# Fitting a helical minibinder to a bacterial carrier domain

The binder covered a mostly helical surface of its target, a bacterial carrier domain-containing protein. This surface combined aromatic and aliphatic side chains with acidic ones, some of them in adjoining loops.

Target sequence: MAITETQIQETMFKLLQKIAPGSSPETLGKDDDVRETLGIDSYDFLNFMIGLNEEFGVETPETDYGKLITLNDIVQYISTHAQQ

Starting minibinder, 93 residues: SRSIEELRRLIERLKGKGEELLRAIEAGDEEESKRIIDFIVDGLRDARALLAQVEKISPEAYRELKREKDELADSLAKLAFRFRREAKRRAAQ

A model of the two together, with the target as the first chain:
């Protein structure tokens, strides 16, 4: 069964709420910088990417982290790589 | 101030936990590594909360301590990444 962008986004919000309690990731626009908007650091982002790997089987090399800035960047990355 | 001192102490404790984590990774002690990582997660969350308090007290102290915390978080993230990579490699054998 194909993973939808909605399912990816819902999982992202769940993970971000755990990492940055009291944040409201549902208020992120698709072109918002996730780290700056939510005030998360490099360790928080690592935990977030680990959570995505656990949920979708997408292992993201650290060298790709610089490409993953906005909500949409991450959704597209997971969507693309989860099917391969 | 009390918040500033508290944050400095926490940063030093987390530096020590980073050294412990490295040693646990090198020893292949997966359970100990996971326990240390849990401590680090909680500690960095607490550091974020203290930084918010320090920002209200002293912008200068905030800038200094945020830089130190962010540098520490980066180094701890690299150790956590190494742990996961090595644990995954062992699981694949």
């Amino acid at each position: 069964m194909a993973i939808t962008e909605t399912q990816i986004q819902e999982t992202m919000f769940k993970l971000l709420q755990k990492i940055a309690p009291g944040s409201s990731p549902e208020t992120l626009g698709k072109d918002d910088d996730v780290r700056e908007t939510l005030g998360i650091d490099s360790y928080d982002f690592l935990n977030f990417m680990i959570g995505l790997n656990e949920e979708f089987g997408v292992e993201t090399p650290e060298t790709d982290y610089g490409k993953l800035i906005t909500l949409n960047d991450i959704v597209q990355y997971i969507s693309t790589h989860a099917q391969q | 101030s009390r918040s500033i001192e508290e944050l400095r102490r926490l940063i030093e404790r987390l530096k020590g936990k980073g050294e412990e984590l490295l040693r646990a990774i090198e020893a292949g002690d997966e359970e100990e590594s996971k326990r240390i990582i849990d401590f680090i997660v909680d500690g960095l969350r607490d550091a974020r909360a203290l930084l918010a308090q320090v920002e209200k007290i002293s912008p200068e102290a905030y800038r200094e301590l945020k830089r130190e915390k962010d540098e520490l978080a980066d180094s701890l993230a690299k150790l956590a990444f190494r742990f996961r990579r090595e644990a995954k490699r062992r699981a694949a054998q």

At the start, binder helices 2 and 3 gathered around target Tyr43. Helix 3 also lay against target Leu46 and Ile50, while basic binder residues paired with target Asp41, Asp44, Glu54 and Glu59. All structures and outcomes here were computed, not measured. Each design was compared with the parent sequence, meaning the best one found up to that point.

## 1. A73V

A73V was predicted to impair binding severely. Binder Ala73, in helix 3, had rested against target Asp41, and with valine the binder could not be placed with confidence. The branched side chain probably needed more room than the site offered, and alanine was kept.

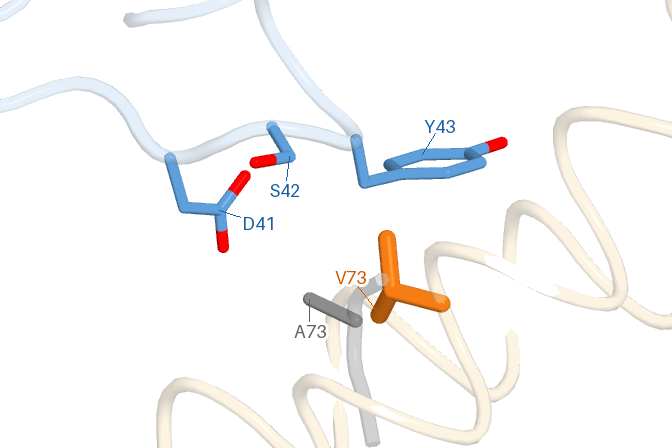
Binder A73V beside target Asp41, Ser42 and Tyr43, with the old side chain in gray, the new one in orange and target residues in blue. Only one of the repeated predictions is pictured each time, with dashes for its possible hydrogen bonds; the text goes by what most predictions agree on, which may be fewer bonds.

## 2. V41G

V41G gave a better predicted binder. Binder Val41, in helix 2, had lain against target Tyr43. Glycine only grazed that residue, but the backbone of binder Ile37 gained a hydrogen bond to it. Removing the side chain may have let the tyrosine approach the helix more closely. This design became the parent sequence.

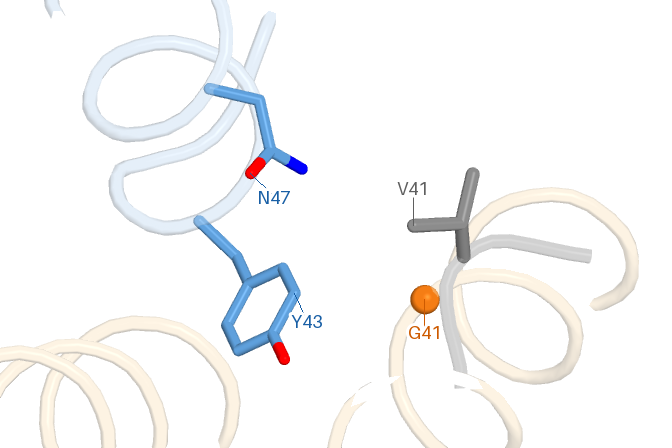
Binder V41G with target Tyr43 and Asn47.

## 3. K69R

K69R was predicted to weaken binding. Binder Lys69, in helix 3, had formed a salt bridge with target Asp41. Arginine preserved the bridge and added packing, and binder Asp70 no longer sat close to the like charge of Asp41. These apparently favorable changes did not explain the result, and lysine stayed.

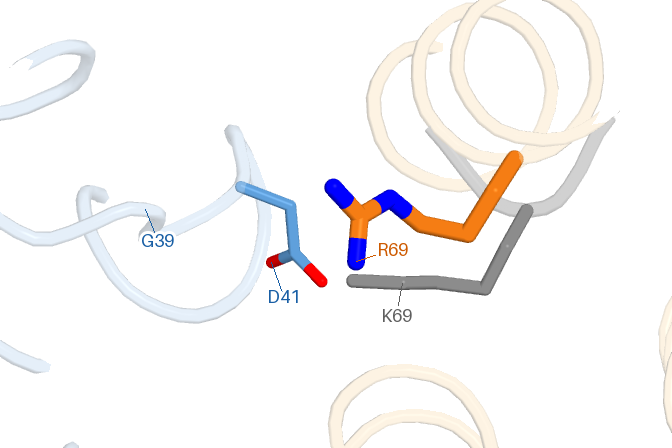
Binder K69R near target Gly39 and Asp41.

## 4. D70F+A73T

The D70F+A73T design was expected to be a much weaker binder. In helix 3, binder Asp70 had been close to target Asp41 and Ala73 had touched it. Although phenylalanine removed a potentially repulsive charge, no reliable complex emerged. Threonine branches like valine, so crowding at position 73 was plausible, but the effects of the two substitutions could not be separated.

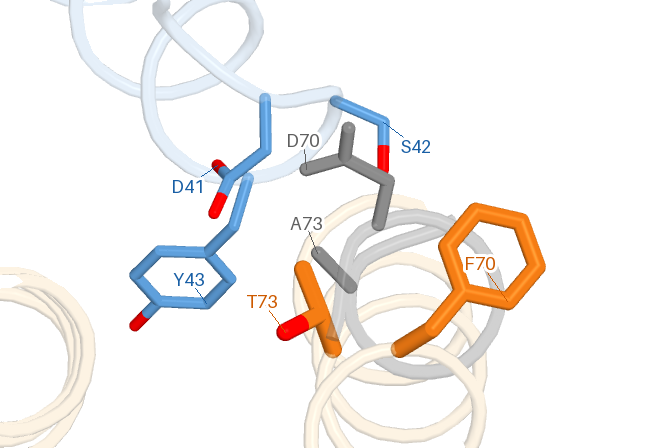
Binder D70F+A73T with target Asp41, Ser42 and Tyr43.

## 5. A77G

A77G made a far poorer predicted binder. The methyl group of binder Ala77, in helix 3, had nestled against target Ser42 and Tyr43, and without it the binding arrangement became uncertain. Glycine may have cost both packing and helix stability, since its flexible backbone pays a larger entropic price to fold.

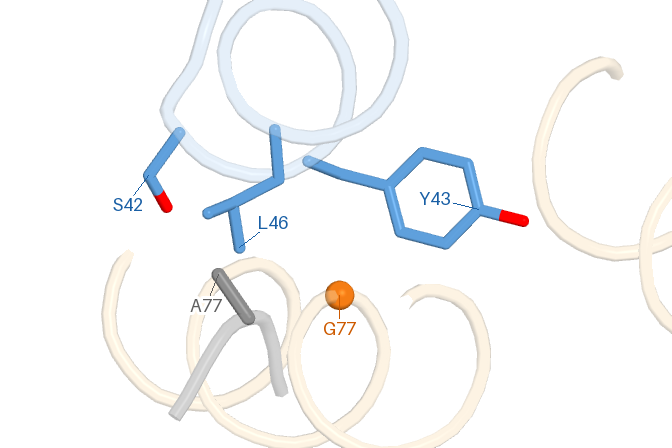
Binder A77G facing target Ser42, Tyr43 and Leu46.

## 6. K69Y+A77W

Together, K69Y+A77W were predicted to weaken binding greatly. Binder Lys69 had paired with target Asp41, and Ala77 had met target Ser42 and Tyr43, but the new design had no dependable placement. Tyrosine lacked the charge for a salt bridge, and tryptophan was probably too large for the space. Either could have been responsible.

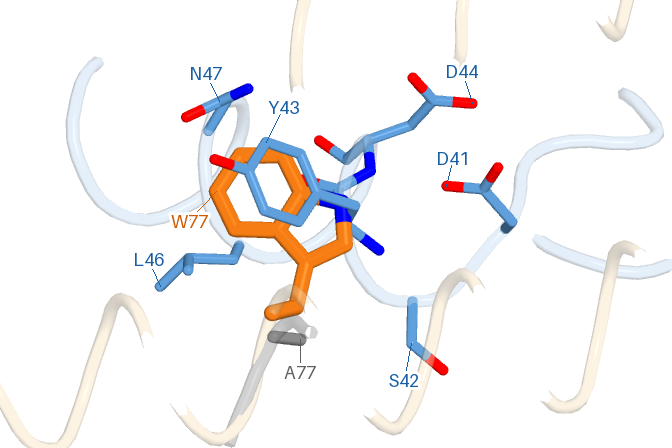
Binder A77W, laid onto the pose of the parent sequence, among target Ser42, Tyr43, Leu46 and Asn47.

## 7. L44V+K88N

L44V+K88N yielded a poorer predicted binder. In binder helix 2, Val44 touched target Tyr43 as leucine had. In helix 3, Asn88 made a hydrogen bond to target Glu59 in place of the lysine's salt bridge. Nearby, binder Phe81 exchanged target Leu46 for Pro61, and binder Ala77 reached Leu46. Losing the charge pair may have mattered, although neither substitution was tested alone.

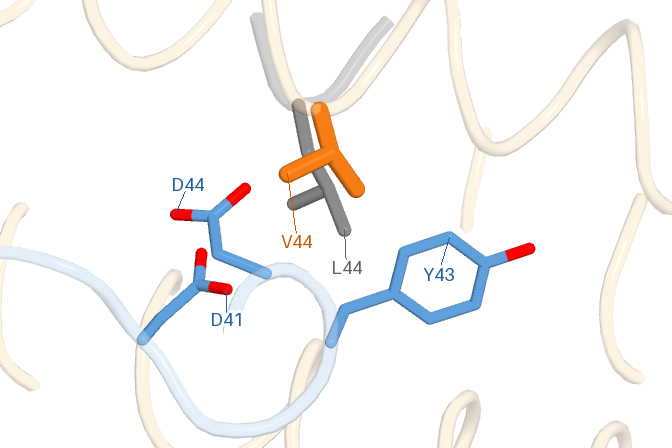
Binder L44V alongside target Asp41, Tyr43 and Asp44.

## 8. L44G

L44G left predicted binding about the same. Binder position 44 lost its packing against target Tyr43, while binder Arg45 came to rest on target Pro21. Either the leucine contributed little or the new contact made up for it. The parent sequence still carried only V41G.

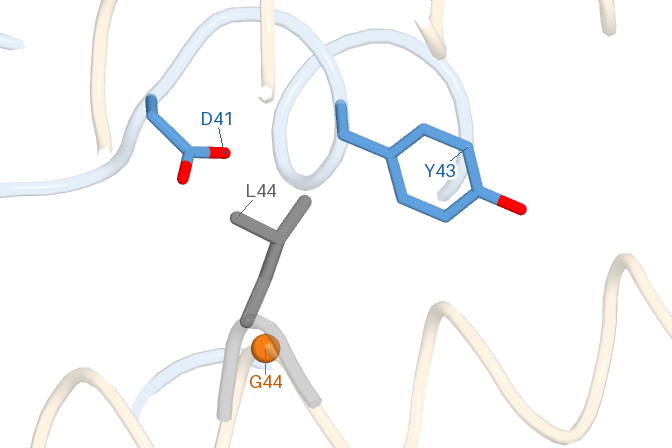
Binder L44G with target Asp41 and Tyr43.

## 9. K69R+K88D

K69R+K88D was predicted to impair binding sharply. Binder Arg69 maintained the salt bridge to target Asp41, but Asp88 had no lasting contact where lysine had paired with target Glu59. Because K69R alone had cost less, the additional loss pointed to K88D. An acidic side chain presumably suited that acidic partner poorly.

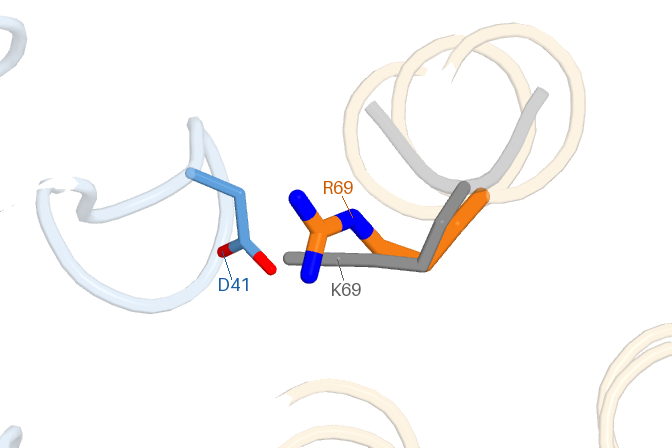
Binder K69R next to target Asp41.

## 10. A73Y

With A73Y, the design was expected to be a far weaker binder. The close fit of binder Ala73 against target Asp41 gave way to a complex too uncertain to interpret. As with valine, the likely problem was bulk where helix 3 passed close to the target.

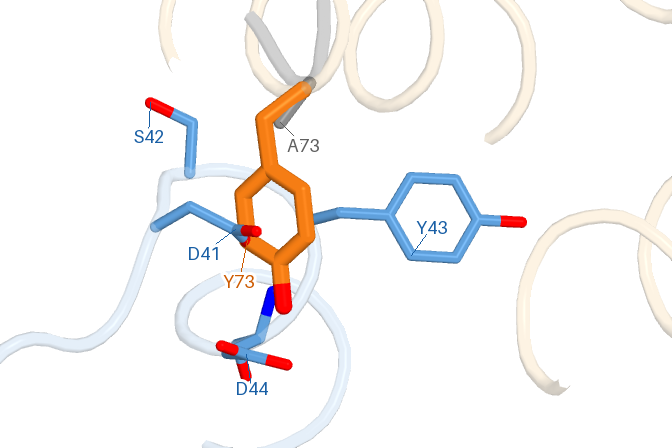
Binder A73Y, superimposed on the pose of the parent sequence, with target Asp41, Ser42, Tyr43 and Asp44.

## 11. I37E+L76T

I37E+L76T was predicted to strengthen binding. Binder Ile37, in helix 2, had hydrogen-bonded to target Tyr43 through its backbone, whereas Glu37 both hydrogen-bonded to the tyrosine and packed against it. In helix 3, the smaller Thr76 preserved the contact that leucine had made with Tyr43, while binder Ile40 and Ala77 lost theirs.

Tyrosine has a polar hydroxyl as well as a ring, so more polar surroundings may have suited it. Neither substitution could be credited alone, and both joined V41G in the parent sequence.

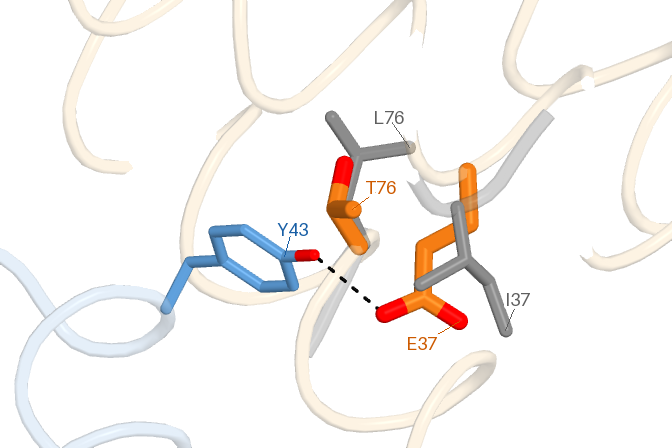
Binder I37E+L76T around target Tyr43.

## 12. K69G+F81Y

The K69G+F81Y design was a much poorer predicted binder. Binder Gly69 could not replace the salt bridge to target Asp41, and the binder shifted on the target. Tyr81, in binder helix 3, still lay against target Leu46 and Glu62 as phenylalanine had. The missing bridge was the more obvious suspect, but the added hydroxyl could also have contributed.

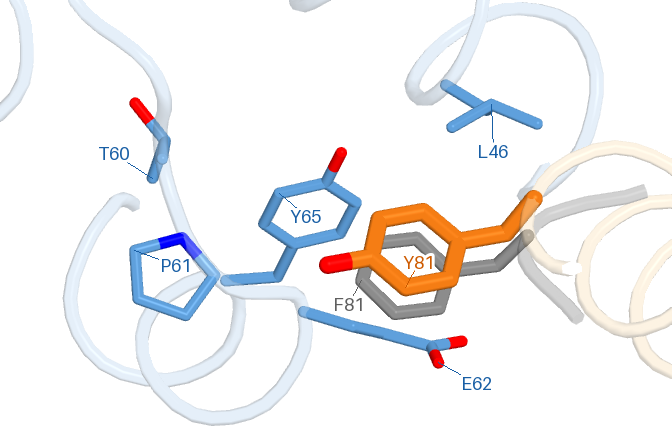
Binder F81Y among target Leu46, Pro61, Glu62 and Tyr65.

## 13. R84K

R84K was predicted to weaken binding substantially. Binder Arg84, in helix 3, had leaned on target Ile50, whereas lysine found no stable partner. Binder Ala77 regained its contact with target Tyr43, without offsetting the loss. Since the charge was unchanged, arginine's reach or its flat guanidinium group may have mattered.

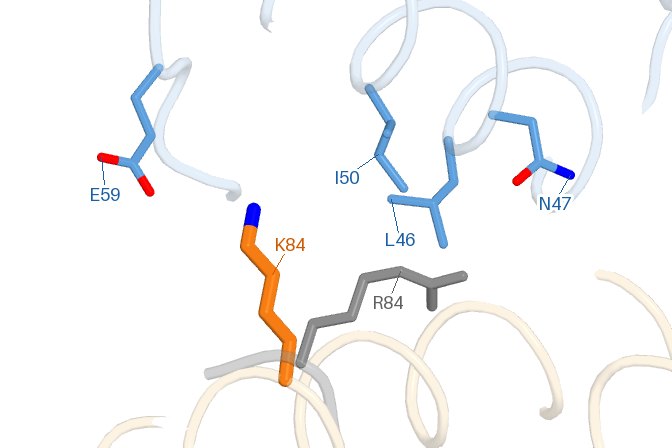
Binder R84K with target Leu46, Asn47, Ile50 and Glu59.

## 14. D74A

D74A was expected to bind about as well as the parent sequence. Aspartate and alanine at this position in binder helix 3 both only brushed target Ser42, suggesting that the carboxylate added little in this setting. The substitution was not carried forward.

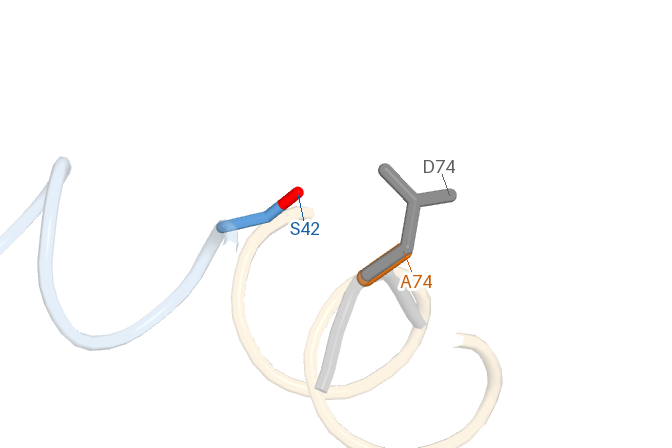
Binder D74A beside target Ser42.

## 15. A73W+D74Y

A73W+D74Y was predicted to impair binding greatly. Binder Ala73 had sat against target Asp41, with Asp74 at the fringe of target Ser42, and the aromatic replacements left no trustworthy binding mode. Tryptophan fitted the pattern of apparent crowding at position 73, though a cost from Tyr74 could not be excluded.

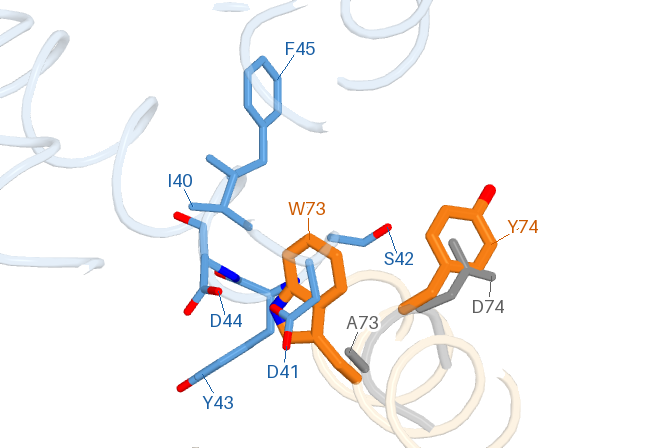
Binder A73W+D74Y, overlaid on the pose of the parent sequence, with target residues Ile40 through Phe45.

## 16. A73I

A73I produced a far poorer predicted binder. Where binder Ala73 had fitted against target Asp41, isoleucine left the binder's position unresolved. A larger hydrophobic side chain helps only if there is space to bury it, and this site appeared to have none.

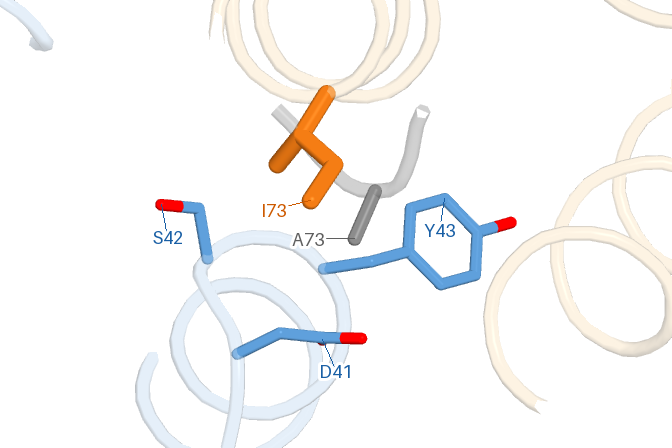
Binder A73I near target Asp41, Ser42 and Tyr43.

## 17. A77V

A77V was predicted to improve binding. In the parent sequence, binder Ala77 had packed only against target Ser42, and valine extended this to Tyr43 and Leu46. The backbone of binder Asp74 gained a hydrogen bond to Ser42, while binder Arg84 stopped packing against target Ile50. Valine probably filled a modest hollow that alanine had left partly empty. The substitution entered the parent sequence.

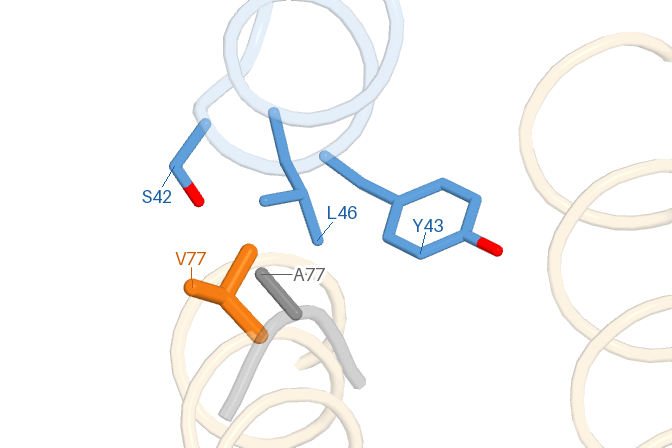
Binder A77V facing target Ser42, Tyr43 and Leu46.

## 18. R84L

The R84L design was expected to be a much weaker binder. Binder Arg84 had by now only skimmed target Ile50, and leucine made no persistent contact. Elsewhere, binder Glu37 lost its hydrogen bond to target Tyr43. The local contacts did not account for so large an effect, and arginine was retained.

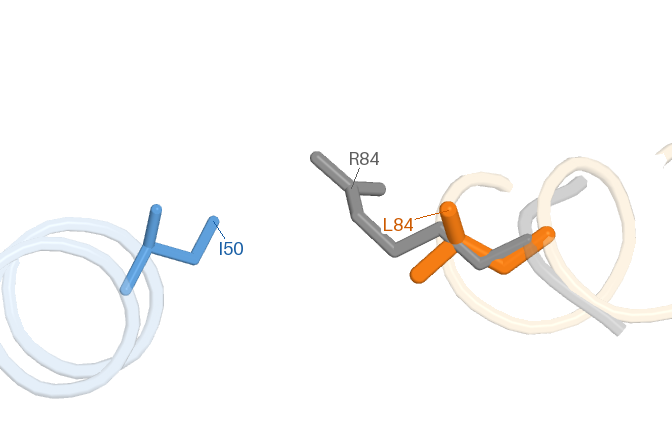
Binder R84L with target Ile50.

## What the predictions favored on this surface

The best design was design 17, which carried I37E+V41G+L76T+A77V. It was a far better predicted binder than the starting sequence, and its interface was modelled with confidence.

Final sequence: SRSIEELRRLIERLKGKGEELLRAIEAGDEEESKRIEDFIGDGLRDARALLAQVEKISPEAYRELKREKDELADSTVKLAFRFRREAKRRAAQ

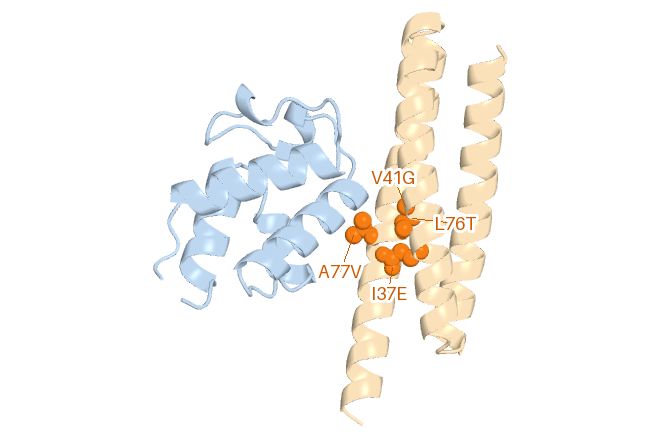
The whole final complex, with the target in pale blue, the binder in pale orange and side chains that differ from the start as orange spheres.

Around target Tyr43, the predictions favored a mixture of packing and hydrogen bonding. This meant glycine at binder position 41, with Glu37 and Thr76, which were tested only as a pair. Binder Leu44 also touched the tyrosine but could be trimmed with little predicted effect. Binder Phe81 extended the interface across target Leu46, Glu62 and Tyr65.

Along helix 3, the preferred size differed within a single turn. Binder position 73, against target Asp41 and Ser42, favored alanine, and every design with something larger there fared far worse. Position 77 favored valine against target Ser42, Tyr43 and Leu46, while designs carrying glycine or tryptophan there did badly.

The target's acidic residues were met by basic ones: binder Arg48, Lys69, Arg85 and Lys88 paired with target Asp44, Asp41, Glu62 and Glu59, respectively, although Arg48 and Arg85 were never varied. The predictions favored keeping lysine at binder positions 69 and 88 and arginine at 84. They argued against an acid opposite target Glu59, against added bulk at binder position 73, and against treating lysine and arginine as interchangeable.